# Substitutions in a nanobody directed at the hydrolase PcbD

A site that mixes exposed nonpolar side chains with charged and polar groups poses a double problem: a binder must cover the former while replacing the hydrogen bonds that the latter make with water. Here such a site spans helices and loops of 2-hydroxy-6-oxo-6-phenylhexa-2,4-dienoic acid hydrolase (PcbD) from Archaeoglobaceae.

Target sequence: MKKIQAMRFGFFDSDGLKLRYFECGEGEPLILIHGLGDCIEGWTFQYDDFSKHFRVVALDLRGFGMSDVPESISVEDFARDVKNLIDHLGIERANLLGLSMGGVVCMEFYRQYPEMVKSLVLANTLHKLPDAGRAMFEQRLKLLESSPDMTQIAEFIAEMSIHQDRPELKELVKTIIRKNNKEFYTKVTAELGRINYEDLLPKIEVPTLVITAEFDVTTPPALGREIASLIPKCDIPN

Starting nanobody (VHH): QVQLVESGGGLVQAEGSLRLSCLVSGDIPTMPVLGWYRQAPGKQREFVARIVADIRIEYADSVRGRFTISKDNSKKTLYLQMGSLQPEDTAVYYCRLYQFVTYWGQGTQVTVSS

Here is the predicted structure of the unmutated complex.
Amino acid sequence: MKKIQAMRFGFFDSDGLKLRYFECGEGEPLILIHGLGDCIEGWTFQYDDFSKHFRVVALDLRGFGMSDVPESISVEDFARDVKNLIDHLGIERANLLGLSMGGVVCMEFYRQYPEMVKSLVLANTLHKLPDAGRAMFEQRLKLLESSPDMTQIAEFIAEMSIHQDRPELKELVKTIIRKNNKEFYTKVTAELGRINYEDLLPKIEVPTLVITAEFDVTTPPALGREIASLIPKCDIPN
Amino acid sequence: QVQLVESGGGLVQAEGSLRLSCLVSGDIPTMPVLGWYRQAPGKQREFVARIVADIRIEYADSVRGRFTISKDNSKKTLYLQMGSLQPEDTAVYYCRLYQFVTYWGQGTQVTVSS
Repeated sequence: MKKIQAMRFGFFDSDGLKLRYFECGEGEPLILIHGLGDCIEGWTFQYDDFSKHFRVVALDLRGFGMSDVPESISVEDFARDVKNLIDHLGIERANLLGLSMGGVVCMEFYRQYPEMVKSLVLANTLHKLPDAGRAMFEQRLKLLESSPDMTQIAEFIAEMSIHQDRPELKELVKTIIRKNNKEFYTKVTAELGRINYEDLLPKIEVPTLVITAEFDVTTPPALGREIASLIPKCDIPN
Repeated sequence: QVQLVESGGGLVQAEGSLRLSCLVSGDIPTMPVLGWYRQAPGKQREFVARIVADIRIEYADSVRGRFTISKDNSKKTLYLQMGSLQPEDTAVYYCRLYQFVTYWGQGTQVTVSS
């Protein structure tokens, strides 16, 4: 008996861009939406467990992984990538799980296509850039603008996100981030500084789970509690 | 620029205690990563403990429960309280500050006699 069943890689069209997707397992659709600088491979440790219960679908959003890189970006474009994937696969309603930037994409997806959402999982994410995070955001953007490539940003992300005793995970994260197109990554970073979904959250009518990490520096738990407080049918585990 | 000055090292008997200090001066960045590393004779520098952006504290497994990292922002000082010291803890201890660029102190010697 296979642990990961019905594995398939493919490509689909989204606004004339060729985007990569991956699927495994059977059952209710669960769409995995990666964070800034990540890709399908970022879910490697989740596929086995998730595919036991769901038809798991993941994509490389435009500009990431093996998907085509556009010249410009908005969060609306990312939501349309997810919409076009769901249509390509013949899915009518899906459960969406978004990590970090992927959570922002889930919120925008719900804004545009609420009828296509069965439930939301919003993990380590934000609905707006909090005042407390402004300084770090501005420093990240300056680092990107002054850097010739992704090397210093990859080091920064690994230092802030991965326990020092996990060097293999640090190297994996750095490898994924280093492969990004710096100019596009910078544009997306700037776009994320401008988002605000505060007005949307009270209008979300589907079951929603908010997941936080106690010691997350970039998206602290207090931010997840604020998101959860605004959404009517929301759980947030301890 | 940033400067790091360690103090508090010395010779101590096994099972003893020491507190290391690291004075941080200069243009200190917002939300730094501050930590302690050590290098024993003939070995590579290894992680001991760190504070990530005043939020997350991490310890190496070899020191968890025996060492405590802390800081005093008003004094711009990072501390390492070392208890239950063993000869294997003998090393040069270095203070590190990171945000995009790494800064190291000169190190302070800790020697634990059996």

All structures and binding outcomes below are computational predictions, not measurements. Numbering is sequential along each chain rather than by an antibody scheme, and every cited residue above 114 belongs to the target.

## Round 1: Val33→Trp, Arg56→Leu, Glu58→Gln

This variant underperforms the starting design in silico by a wide margin and yields no reliable pose, so it is set aside. In the starting CDR2, Arg56 hydrogen-bonds to the backbone of target Met160 and Phe215, while Glu58 rests against His163 and bonds to the Gln164 backbone. Leucine's side chain cannot form such bonds, and tryptophan may crowd Met160, which CDR1 Val33 only grazes. The effects cannot be separated.

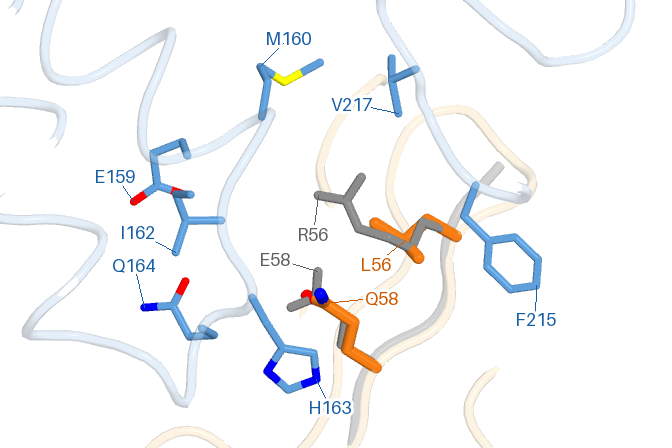
Arg56→Leu and Glu58→Gln are overlaid on the earlier pose near Met160, His163 and Phe215, with old side chains gray, new ones orange and target residues blue. Dashes in these pictures mark polar contacts in a single prediction; some don't hold up in repeat predictions, and the text doesn't count them.

## Round 2: Pro29→Tyr, Thr30→Val, Met31→Glu, Ile55→Val

These substitutions outperform the start in silico and enter the working design. In CDR1, Tyr29 lies against target Gln139, whereas proline had no lasting contact. Val30 remains peripheral, and Glu31 touches Met136 as methionine did. In CDR2, Val55 preserves the nonpolar contact with Phe215 and Val217. The added tyrosine surface plausibly helps, although it is not tested alone.

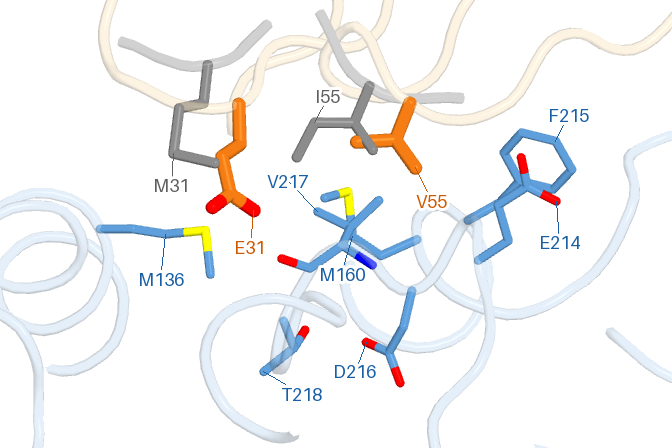
Ile55→Val and Met31→Glu are shown with target Met136, Phe215 and Val217.

## Round 3: Tyr29→Thr, Val30→Met, Glu58→Ser, Tyr98→Ala

In silico, the combination falls far below the working design and is dropped. No dependable complex emerges, so only the earlier contacts offer clues. Alanine removes the CDR3 Tyr98 ring from target Phe156 and Glu159, while the smaller Thr29 and Ser58 may fall short of Gln139 and His163, respectively. Val30 has little contact to lose.

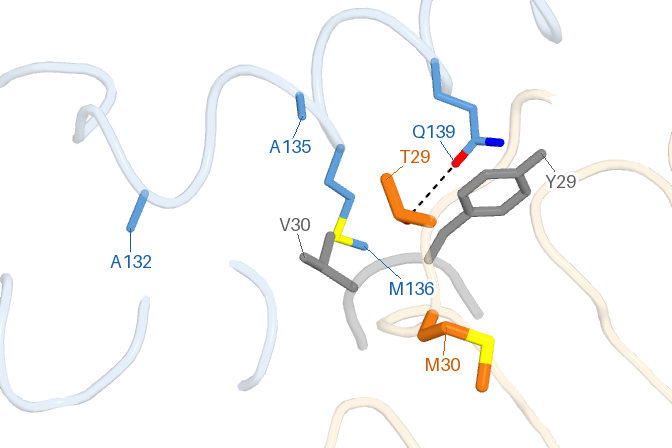
Tyr29→Thr and Val30→Met appear beside target Ala135, Met136 and Gln139.

## Round 4: Val55→Ile, Arg96→Gln

The pair strongly underperforms in silico, lacks a credible pose and is not kept. CDR3 Arg96 forms a salt bridge with target Glu159 that neutral glutamine cannot reproduce. Because the starting design accommodates Ile55, the lost charge is the likelier cause.

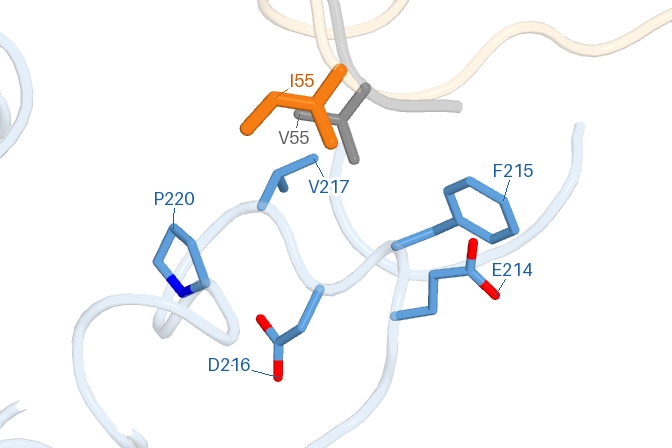
Val55→Ile is drawn with target Phe215, Asp216 and Val217.

## Round 5: Glu31→Ser, Pro32→Asn, Tyr59→Arg

The resulting nanobody outperforms the working design in silico and replaces it. Ser31 retains the contact with target Met136, reaches Phe156 and hydrogen-bonds to Gln139 through both backbone and side chain. A neutral residue may suit these partly nonpolar surroundings better than a carboxylate. Neither Asn32 in CDR1 nor Arg59 in CDR2 engages the target consistently, while the unchanged Tyr98 gains contact with Glu155.

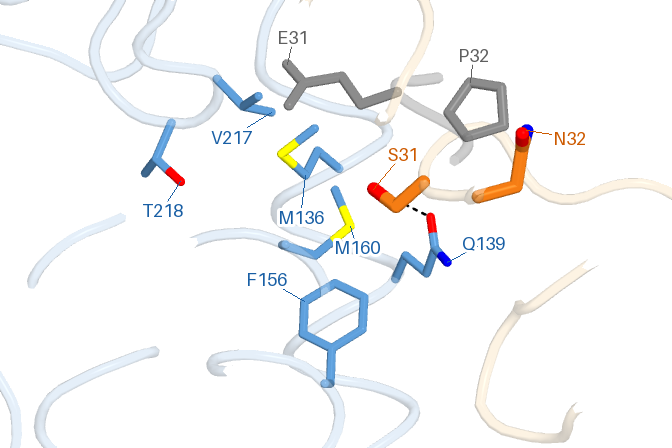
Glu31→Ser and Pro32→Asn are shown with target Met136, Gln139 and Phe156.

## Round 6: Glu58→Lys, Tyr98→Arg

A large underperformance in silico leaves the working design unchanged. The variant cannot be placed with confidence. Although Tyr98 adjoins the acidic target residues Glu155 and Glu159, arginine may be a poor substitute for its ring against Phe156. Lys58 also reverses the charge beside His163 and cannot accept a hydrogen bond through its side chain.

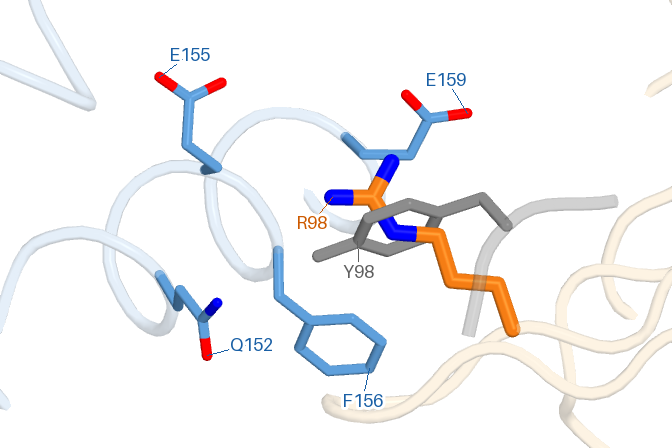
Tyr98→Arg appears with target Glu155, Phe156 and Glu159.

## Round 7: Tyr29→Trp, Glu58→Lys

This pair performs far worse than the working design in silico and is discarded, its placement unresolved. Lysine probably forfeits the bond from Glu58 to the target Gln164 backbone. Tryptophan may also fit less well than tyrosine against Gln139.

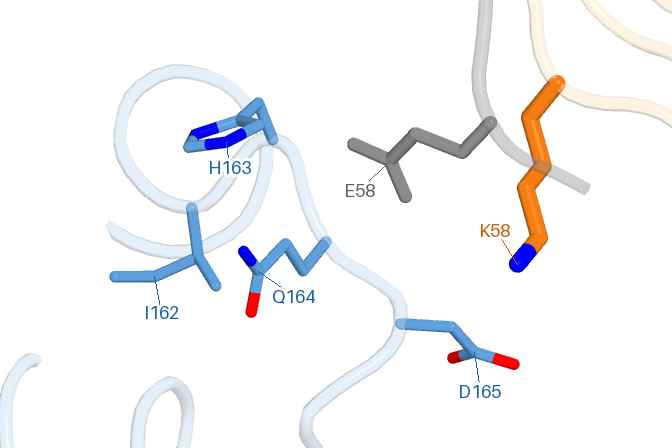
Glu58→Lys is drawn beside target His163, Gln164 and Asp165.

## Round 8: Val33→Asn, Val52→His, Arg96→Tyr

Together these underperform severely in silico, give no trustworthy pose and are not retained. CDR2 Val52 sits against target Met160, with Val33 at the fringe of that contact, and polar replacements may suit the methionine poorly. Tyr96 additionally removes the charge that pairs with Glu159.

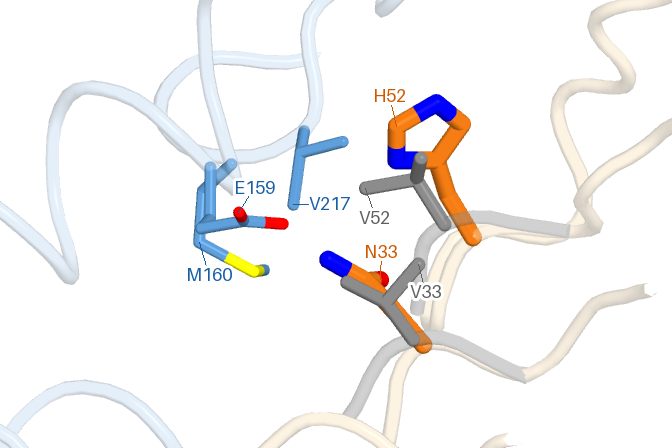
Val52→His and Val33→Asn are overlaid on the earlier pose near target Glu159, Met160 and Val217.

## Round 9: Ser31→Thr, Glu58→Asn, Phe100→Pro

The working design far outperforms this variant in silico and stays in place. Without a reliable pose, the cause is uncertain. Proline removes the Phe100 ring from target Gln139, Leu143 and Phe156 and may distort CDR3. The branched Thr31 could disturb the bonds to Gln139, and the shorter Asn58 may miss Gln164.

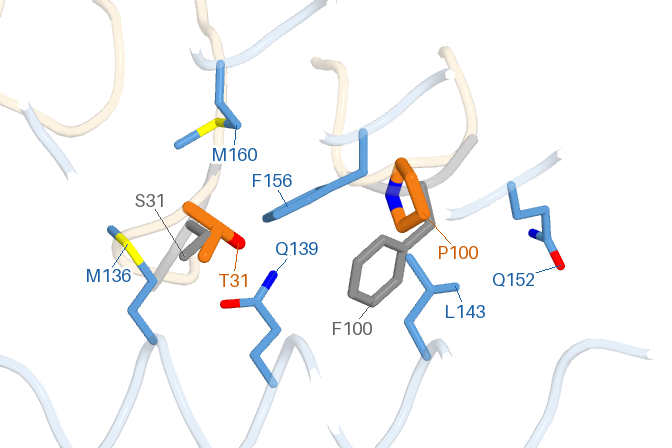
Ser31→Thr and Phe100→Pro are superimposed on the earlier pose with target Gln139, Leu143 and Phe156.

## Round 10: Val33→Trp, Tyr98→Gly

Performance in silico drops steeply, and neither substitution is kept. No convincing complex is predicted. Glycine strips away the side chain covering target Glu155, Phe156 and Glu159, and may loosen CDR3. As in round 1, tryptophan could be too bulky where Val33 skims Met160.

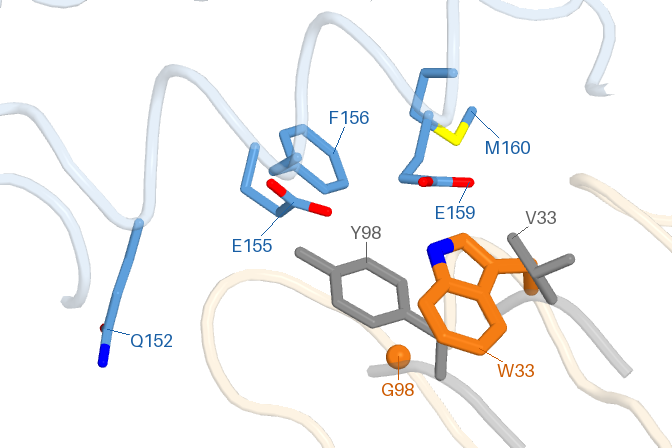
Tyr98→Gly and Val33→Trp are shown with target Phe156, Glu159 and Met160.

## Round 11: Arg96→His, Tyr98→Phe

This variant greatly underperforms the working design in silico and is set aside. Phe98 still lies against target Glu155, Phe156 and Glu159, but lacks tyrosine's hydrogen bond to the Phe156 backbone. His96 loses the Glu159 salt bridge and finds no stable partner. Ring packing alone therefore seems insufficient, though either polar loss could dominate.

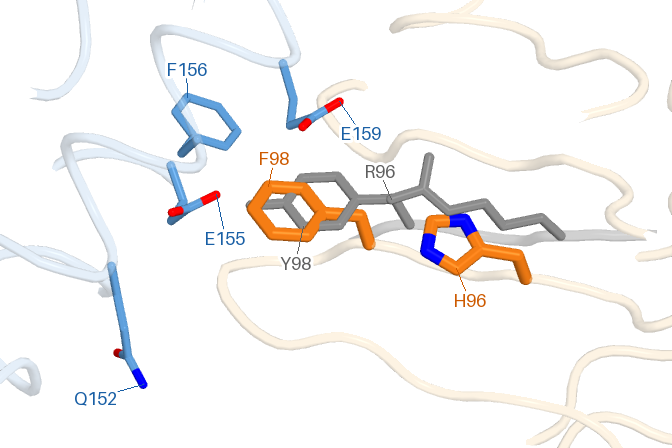
Tyr98→Phe and Arg96→His appear beside target Glu155, Phe156 and Glu159.

## Round 12: Ser31→Leu, Phe100→Gly

The pair outperforms the working design in silico, and both substitutions are carried forward. Leu31 gives up serine's side-chain hydrogen bond but keeps the backbone bond to target Gln139, and it nestles among Met136, Gln139, Arg140, Phe156 and Met160. Neighboring Val30 now packs against Met136. Gly100 only brushes Leu143 and Phe156, so the Phe100 ring is dispensable in this context. Fuller nonpolar packing by leucine may outweigh its loss.

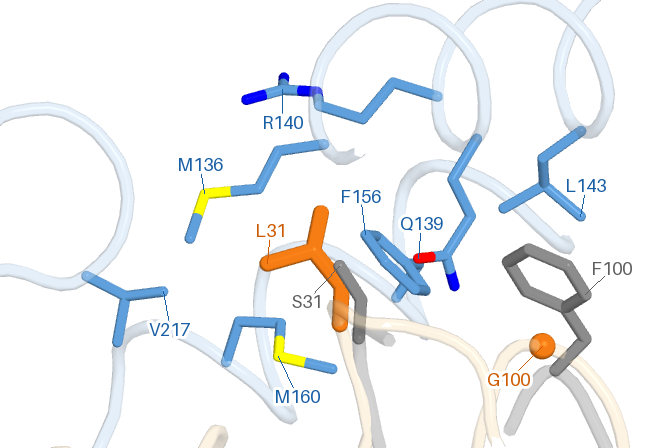
Ser31→Leu and Phe100→Gly are drawn with target Met136, Leu143, Phe156 and Met160.

## Round 13: Arg50→Tyr, Arg56→Tyr

With both tyrosines, the nanobody underperforms heavily in silico, has no well-defined pose and is dropped. CDR2 Arg50 normally forms a salt bridge with target Glu159 and hydrogen-bonds to Gln164 and the backbone of Glu159 and Ile162. Arg56 bonds to the Met160 backbone and leans on Phe215. A tyrosine hydroxyl is unlikely to replace arginine's charge and multiple donors.

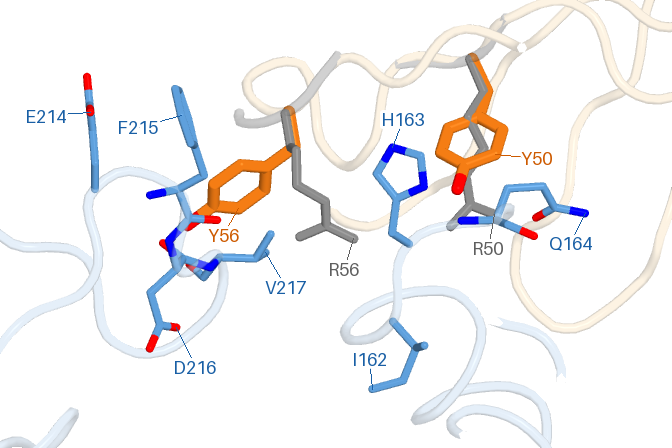
Arg50→Tyr and Arg56→Tyr are overlaid on the earlier pose near target Ile162, Gln164 and Phe215.

## Round 14: Val30→Thr, Leu31→Asn, Arg96→Lys, Gly100→Asp

This set trails far behind the working design in silico and is not adopted. Its placement is uncertain. Thr30 and Asn31 bring polar groups to positions that contact target Met136, and Asp100 puts a charge near Leu143 and Phe156, all potentially costly to bury. Lys96 stays positive but may not match arginine's geometry at Glu159.

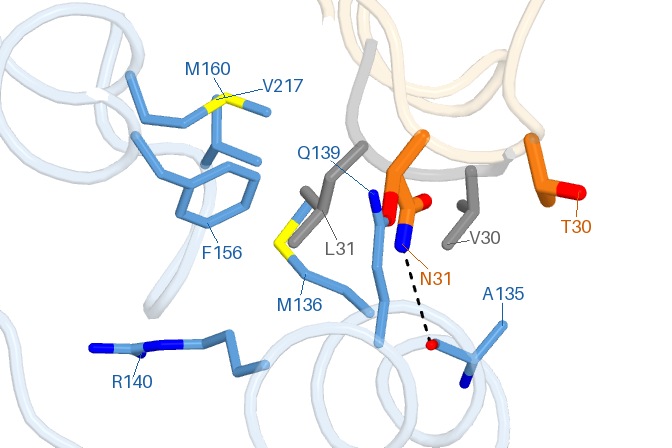
Leu31→Asn and Val30→Thr are shown with target Ala135, Met136 and Phe156.

## The resulting design

The round 12 design is the best overall and far outperforms the start in silico, with moderate confidence in its predicted interface. It carries Pro29→Tyr, Thr30→Val, Met31→Leu, Pro32→Asn, Ile55→Val, Tyr59→Arg and Phe100→Gly.

Final sequence: QVQLVESGGGLVQAEGSLRLSCLVSGDIYVLNVLGWYRQAPGKQREFVARIVADVRIERADSVRGRFTISKDNSKKTLYLQMGSLQPEDTAVYYCRLYQGVTYWGQGTQVTVSS

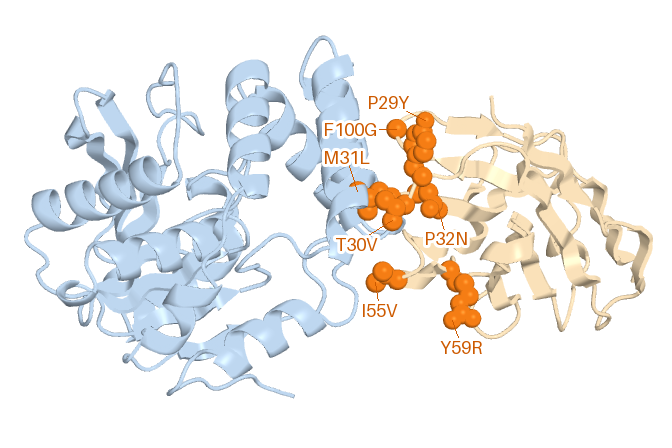
The whole final complex shows the target in pale blue, the binder in pale orange and side chains that differ from the start as orange spheres.

## What the target asks of a binder

The predictions favor nonpolar packing in two regions. In CDR1, Leu31 sits among target Met136, Phe156 and Met160, supported by Tyr29 and Val30. In CDR2, the small Val52, Ala53 and Val55 cover Met160, Phe215 and Val217.

They also favor keeping the polar network: Arg50 and Arg96 paired with target Glu159, and Arg56, Glu58 and Tyr98 bonded to the target backbone. Every variant altering one of these five underperforms greatly in silico, although none is changed alone. Binder positions 32, 59 and 100 make little contact in the final model. On the same combined evidence, the predictions argue against tryptophan at 33, lysine at 58, and added polarity at the nonpolar contacts.